# Designing a minibinder against a putative Circoviridae replication protein

This site on a putative viral replication protein from Circoviridae sp. mixes aromatic and aliphatic side chains with exposed backbone, acidic residues and several basic ones. A binder has to cover the nonpolar surface while compensating any polar groups it takes away from water. All structures and binding outcomes here are computer predictions based on a model's assessment of the interface, not measurements.

Target sequence: MSKQVIGRTFIGTLNNPTEHYPDITPAEYLEAWRTRAGAEYVTGQLEKGQEGTVHIQFFVQWKKPTKKAITALKKHCKHAHFELVKVNNGADDYCNKEDTRVEGPWEYGLKPARKNLKGDTRRRNE

Starting minibinder, 74 residues: DEDENELSYSDVRYRARRELAELGYGPQRPFDLRPVDPDSDDPNEYIAEFYDASGRFRRFLVEVDGTTLTFTEQ

The two are predicted to dock like this:
Amino acid sequence: MSKQVIGRTFIGTLNNPTEHYPDITPAEYLEAWRTRAGAEYVTGQLEKGQEGTVHIQFFVQWKKPTKKAITALKKHCKHAHFELVKVNNGADDYCNKEDTRVEGPWEYGLKPARKNLKGDTRRRNE
Amino acid sequence: DEDENELSYSDVRYRARRELAELGYGPQRPFDLRPVDPDSDDPNEYIAEFYDASGRFRRFLVEVDGTTLTFTEQ
Repeated sequence: MSKQVIGRTFIGTLNNPTEHYPDITPAEYLEAWRTRAGAEYVTGQLEKGQEGTVHIQFFVQWKKPTKKAITALKKHCKHAHFELVKVNNGADDYCNKEDTRVEGPWEYGLKPARKNLKGDTRRRNE
Repeated sequence: DEDENELSYSDVRYRARRELAELGYGPQRPFDLRPVDPDSDDPNEYIAEFYDASGRFRRFLVEVDGTTLTFTEQ
């Protein structure tokens, strides 16, 4: 018996956005998560996957103590797929990766605080 | 809510803009769609607001019945 997935932070994927919403831009789609779905923060971009599938990859978060089930997220967009983010160690950066980006990124709302990760020292000239 | 063809918010927003364009109103960006009752979990009435191609502000009530949208200018 599977349990209902609930939380306040998710990674979302909308495959083939122009197939579902040809006149909605990715920026407009993402903004509505903030303005109409009650999210505190959303960020994402249009990406092209390994097999050439275009998708909107996004990170969406609600303010504590709000929790959402995936079924509630589907009330906003039934065609998107969602994964719970239990601990955010850079999931928003994952949704902003440049190497798969076709367009974007966009962000709306109050960006959450995140820890600086140690170990990114490649740019030091020593 | 048991109908597989139930429209989510994003479906209604897309359909409303497209159908208002087909009716000749020429919705320009931004096109806003908000539920009449912001606290409803599954709203079936919305307000669409936009400027048309002539620069005139337009407001419509959008009623959703299954997959059918109806428009009443406000």

Each candidate makes one substitution in the working design, meaning the best design so far. A substitution is carried forward only when the candidate outperforms that design.

## The first helix and nearby loops

With R29H, the modelled interaction gets much weaker. Binder Arg29, in a loop, forms a salt bridge with target Glu28 and a hydrogen bond to the backbone of target Asp23. The histidine candidate cannot be placed reliably on the target. A shorter, mostly neutral side chain probably cannot span these acidic residues as arginine does.

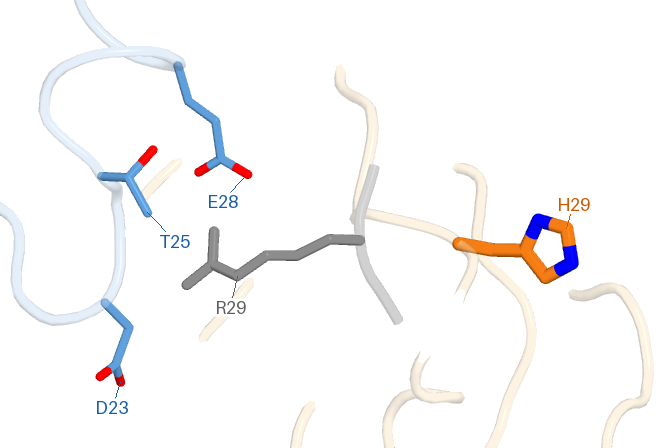
R29H near target Asp23, Thr25 and Glu28, with the old side chain in gray, the new one in orange and target residues in blue. Only one of the repeated predictions is pictured each time, with dashes for its possible hydrogen bonds; some don't hold up in repeat predictions, and the text doesn't count them.

S8Y underperforms by a wide margin in silico. Binder Ser8, just before the first helix, lies against the target stretch from Lys75 to Lys78 and hydrogen-bonds to the backbone of His76 and Lys78. No dependable complex emerges with tyrosine, whose ring may be too bulky for such a close approach.

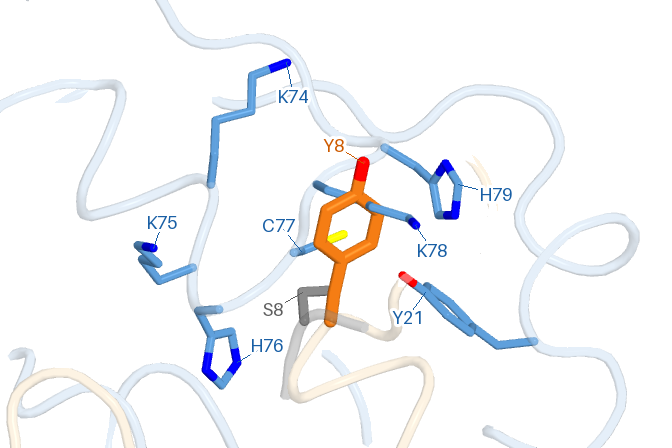
S8Y laid onto the earlier design's pose, beside target Tyr21 and Lys74 through His79.

The modelled interface deteriorates with R13S. In the first helix, binder Arg13 hydrogen-bonds to the backbone of target Glu28. The candidate's placement is uncertain, but serine is plausibly too short to reach the target from here.

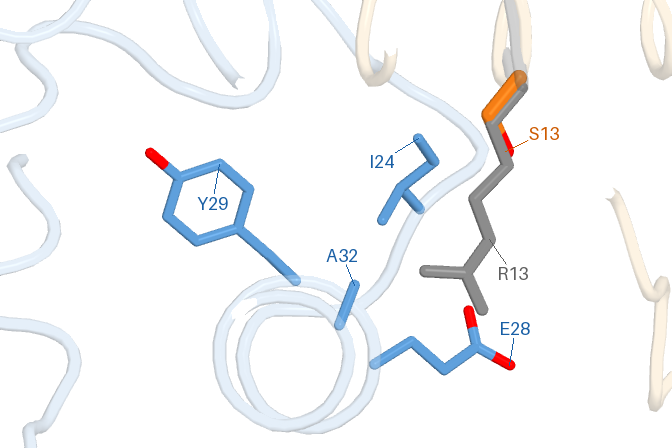
R13S with target Ile24, Glu28, Tyr29 and Ala32.

Y14R makes the modelled interaction far weaker. Binder Tyr14, on the same helix, rests against the target loop at Tyr21, Pro22 and Asp23. Arginine could in principle pair with that aspartate, yet the model finds no convincing binding mode. The loop seems to suit a broad ring better than a flexible, charged chain.

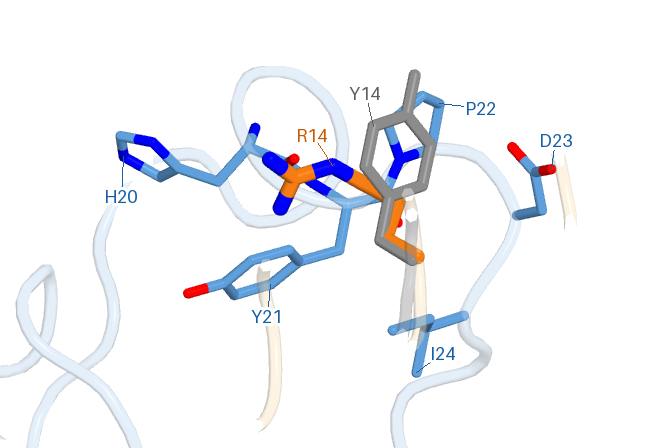
Y14R laid onto the earlier design's pose, next to target His20 through Ile24.

## The start of the helix and the third strand

S10Y outperforms the working design in silico and is carried forward. Binder Ser10 touches target Tyr21 and Cys77 and hydrogen-bonds with the His76 backbone. Tyrosine keeps these partners and extends to target Ile24, Tyr29 and Ala32, with hydrogen bonds to the Tyr29 backbone and to His76. Filling this largely nonpolar pocket probably outweighs the losses nearby, which include the contact between binder Tyr14 and target Tyr21.

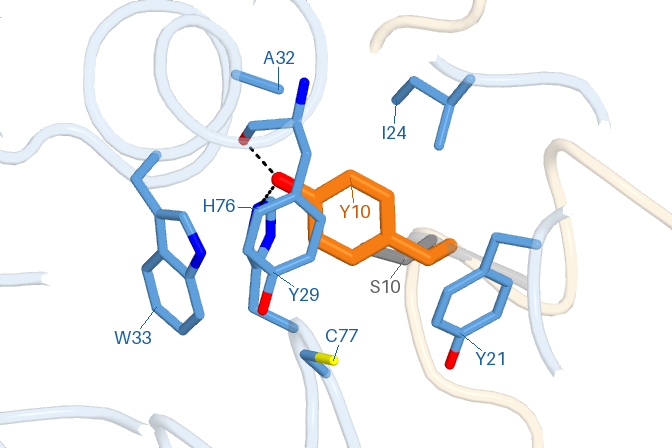
S10Y among target Tyr21, Ile24, Tyr29, Ala32, His76 and Cys77.

Under D11M, the modelled interface deteriorates sharply. Binder Asp11, the next residue in the helix, makes a hydrogen bond to target Tyr21 and a salt bridge with target Lys78. Methionine leaves the complex without a trustworthy arrangement, probably because an uncharged thioether cannot replace the carboxylate in either role.

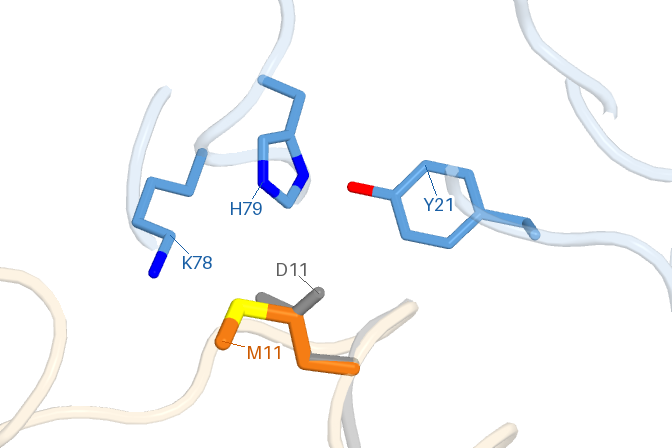
D11M beside target Tyr21, Lys78 and His79.

With V64A, the modelled interaction gets stronger, and alanine joins the working design. Neither residue makes lasting contact with the target from this position in the binder's third strand. Elsewhere, the backbone of binder Pro43 gains a hydrogen bond to target Lys75, while binder Asp42 stops packing against that lysine. A small adjustment of the fold is possible, but the contacts do not establish the cause.

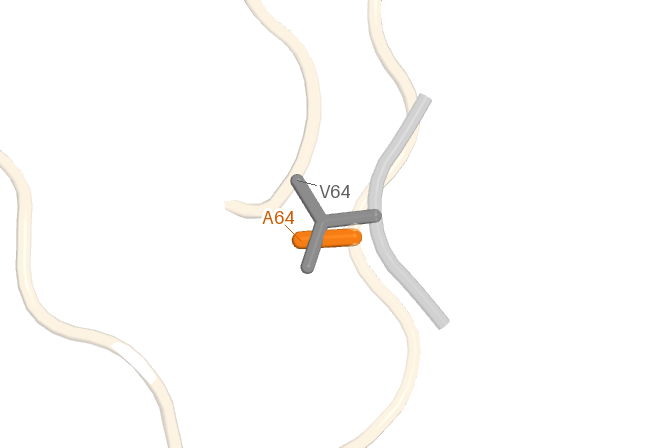
V64A, with no target residue near enough to be drawn.

Y10L underperforms heavily in silico. Leucine in the binder helix still meets target Tyr21, Tyr29, His76 and Cys77, but it gives up tyrosine's contacts with Ile24 and Ala32 and its side-chain hydrogen bonds. Hydrophobicity alone appears insufficient here: the ring's reach, its hydroxyl or both may matter.

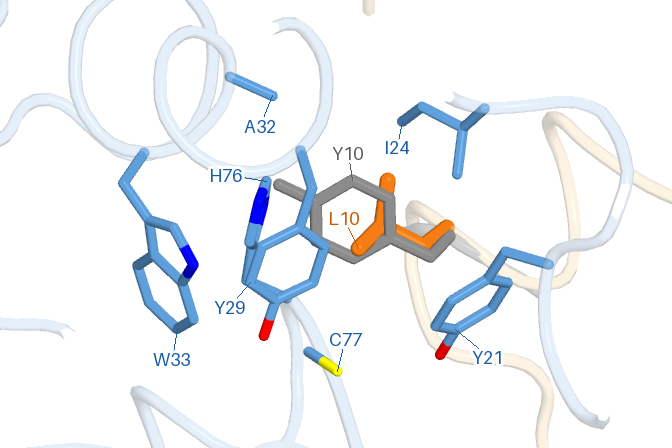
Y10L among target Tyr21, Ile24, Tyr29, Ala32, His76 and Cys77.

## Around target Lys75 and Arg36

P43D leaves the modelled interaction much weaker. The backbone of binder Pro43 hydrogen-bonds to target Lys75, whereas aspartate only grazes the lysine. Binder Asp42 also loses its salt bridge to it, although the backbone of binder Leu7 gains a hydrogen bond there. Proline's rigidity may hold this loop in a shape that is worth more than an extra negative charge.

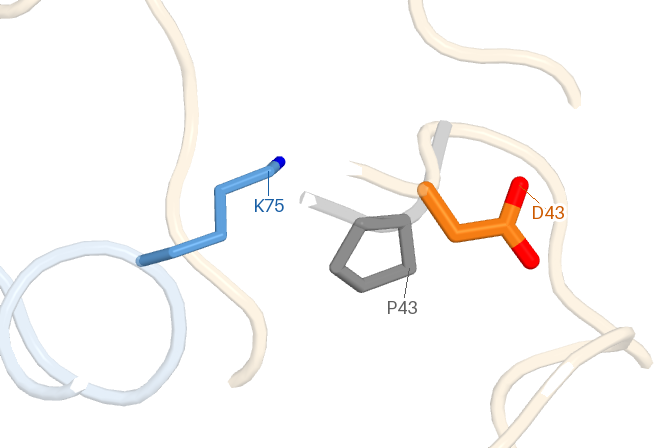
P43D next to target Lys75.

The modelled interface deteriorates greatly with L33E. Binder Leu33, in the first strand, hydrogen-bonds to target Arg36 through its backbone. Glutamate could offer the same bond, so the contacts do not explain why this candidate has no well-defined placement. Leucine may help keep the strand seated in the binder's own fold.

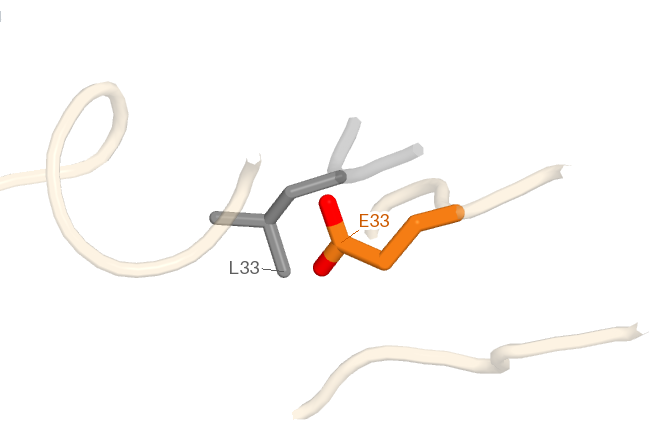
L33E, with no target residue close enough to appear.

S8D improves the modelled interface and is kept. In the binder loop, aspartate retains serine's contacts with target Lys75, His76 and Lys78, including the hydrogen bond to the Lys78 backbone, but not the Cys77 contact or the bond to His76. Its charge plausibly suits the flanking lysines. Other shifts may contribute: the backbones of binder Leu7 and Asp39 gain bonds to target Lys75 and Lys68, respectively, and binder Arg29 forms a salt bridge with target Asp23. Meanwhile, binder Tyr10 loses its bond to target Tyr29 and its contact with Ala32.

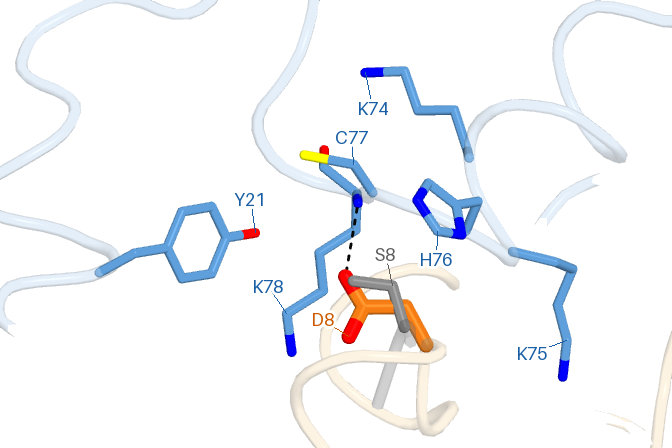
S8D alongside target Tyr21 and Lys74 through Lys78.

Y9F performs about level with the working design in silico, so tyrosine stays. At the start of the binder helix, either ring lies against target Arg36 and His76, while the main chain hydrogen-bonds to that of target Lys75 and His76. The hydroxyl appears dispensable.

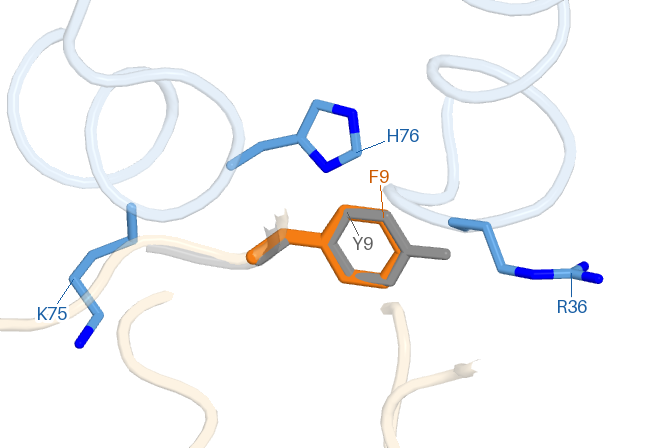
Y9F with target Arg36, Lys75 and His76.

## The middle of the helix and the first strand

The modelled interaction gets stronger with R13Y, which enters the working design. By this stage binder Arg13 only brushes target Ile24, whereas tyrosine packs against it. Neighboring binder Tyr14 also gains contacts with target Tyr21 and Ile24 and a hydrogen bond to Asp23. Together with the serine result, this suggests that the position benefits from a side chain large enough to cover the isoleucine.

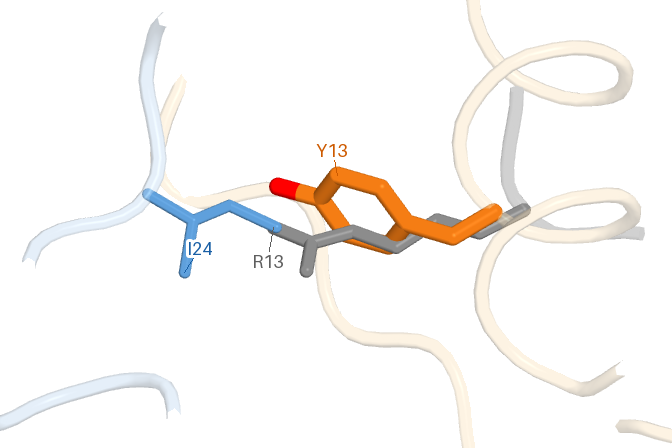
R13Y beside target Ile24.

D32N leaves the modelled interface essentially unchanged and is not adopted. The salt bridge from binder Asp32, in the first strand, to target Arg36 becomes a hydrogen bond. A neutral polar partner seems to serve about as well as a charged one here.

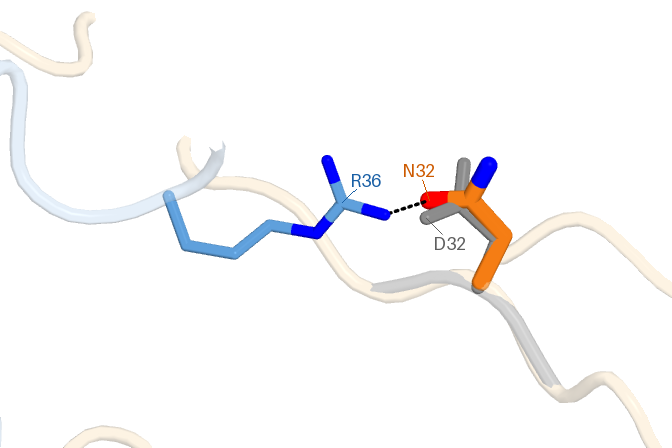
D32N facing target Arg36.

With Y14I, the candidate underperforms severely in silico. Isoleucine keeps the contacts with target Tyr21 and Ile24 but loses those with Pro22 and Asp23, including the hydrogen bond. Binder Arg17 and Arg29 also lose their salt bridges to target Asp23. As with arginine at this position, the likely problem is the absence of a tyrosine ring that settles the helix against the target loop.

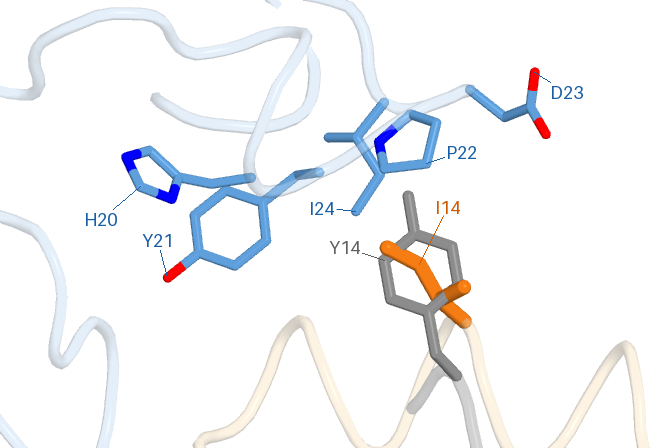
Y14I next to target His20 through Ile24.

R34Q makes no appreciable difference to the modelled interaction, and arginine remains. Binder Arg34, in the first strand, lies against target Arg36. Glutamine preserves that contact and adds a hydrogen bond, which may do little more than replace a bond to water.

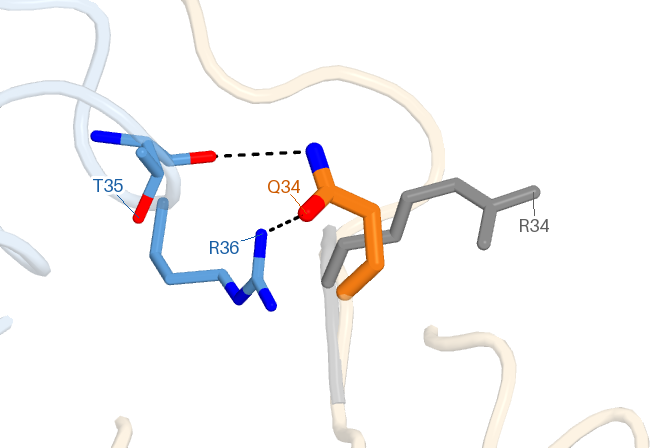
R34Q near target Thr35 and Arg36.

## Target Lys78 and the binder's N-terminal region

D11L causes a large deterioration in the modelled interface. Binder Asp11 forms a salt bridge with target Lys78, while leucine leans on target Tyr21 instead. The binder shifts on the target, and its Tyr14 loses both the Tyr21 contact and the hydrogen bond to Asp23. Both nonpolar replacements at position 11 fare poorly, suggesting that the carboxylate helps align the helix.

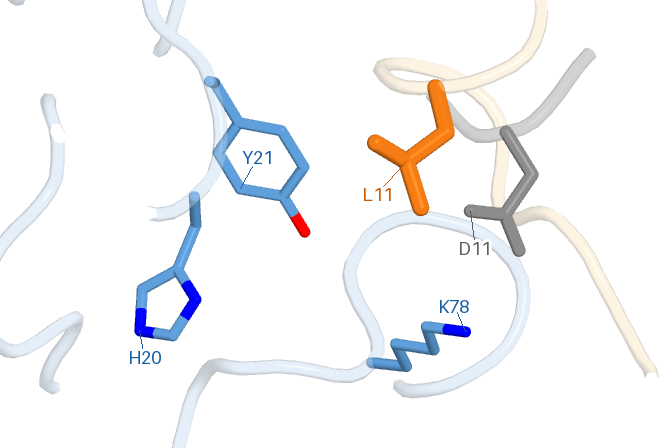
D11L with target His20, Tyr21 and Lys78.

After D8N, the modelled interaction is far weaker. Asparagine in the binder loop touches the same target residues as aspartate, Lys75, His76 and Lys78, but lacks the hydrogen bond to the Lys78 backbone. Because the two side chains are so similar in size, the lost bond, the lost charge or both are the likely cause.

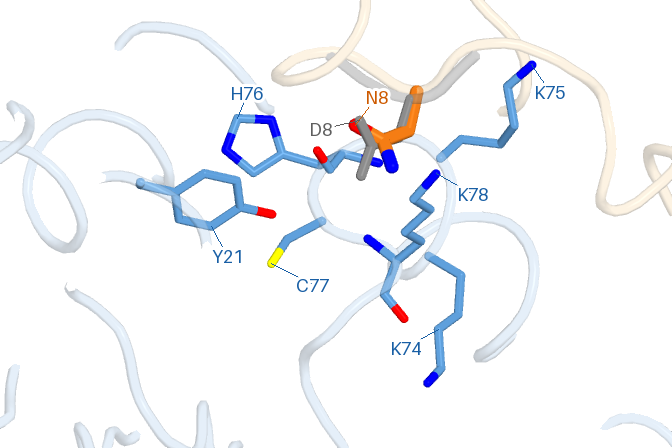
D8N alongside target Tyr21 and Lys74 through Lys78.

D3G is about neutral in silico and is not carried forward. Neither aspartate nor glycine engages the target consistently from this part of the binder's N-terminal loop, which fits the lack of effect.

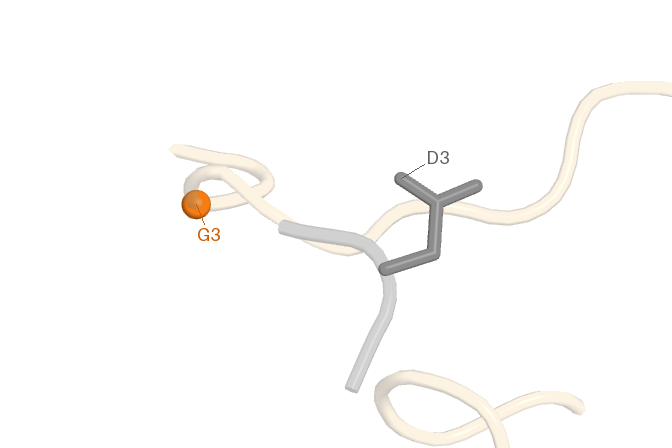
D3G with the old binder laid onto the new pose and no target residue near enough to be drawn.

## The whole interface

The best design overall carries S8D+S10Y+R13Y+V64A. It far outperforms the starting design in silico, and its interface is predicted with confidence.

Final sequence: DEDENELDYYDVYYRARRELAELGYGPQRPFDLRPVDPDSDDPNEYIAEFYDASGRFRRFLVEADGTTLTFTEQ

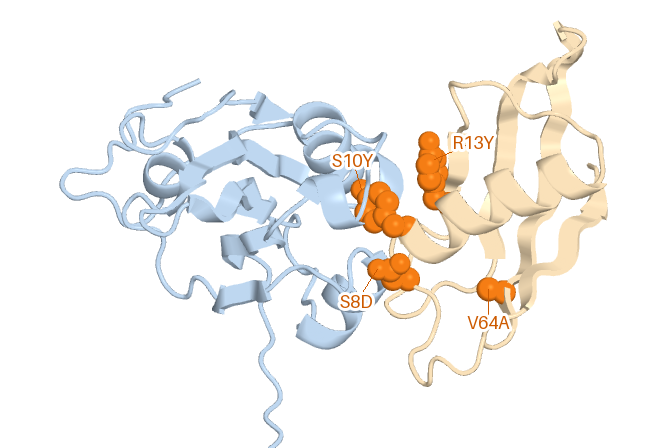
The final complex, with the target in pale blue, the binder in pale orange and the side chains that differ from the start as orange spheres.

The predictions favor an aromatic face on the binder's first helix. Tyr10 fills the pocket lined by target Tyr21, Ile24, Tyr29, His76 and Cys77, binder Tyr13 covers target Ile24, and binder Tyr14 lies along the target loop from Tyr21 to Ile24. Binder position 9, which pairs with the target backbone, accepts either tyrosine or phenylalanine.

Around this face, the predictions favor complementary charges: aspartates at binder positions 8 and 11 near target Lys78, and arginine at 29 toward target Asp23 and Glu28. They also favor keeping binder Leu33 and Pro43 and placing alanine at 64, possibly for structural reasons. Binder positions 32 and 34, facing target Arg36, each tolerate a neutral amide.

In the binder, the changes to avoid according to these predictions are a bulky ring or neutral amide at 8, nonpolar residues at 11, a very short side chain at 13, histidine at 29, and acids at 33 or 43. They also disfavor trading Tyr10 or Tyr14 for an aliphatic residue, or Tyr14 for arginine.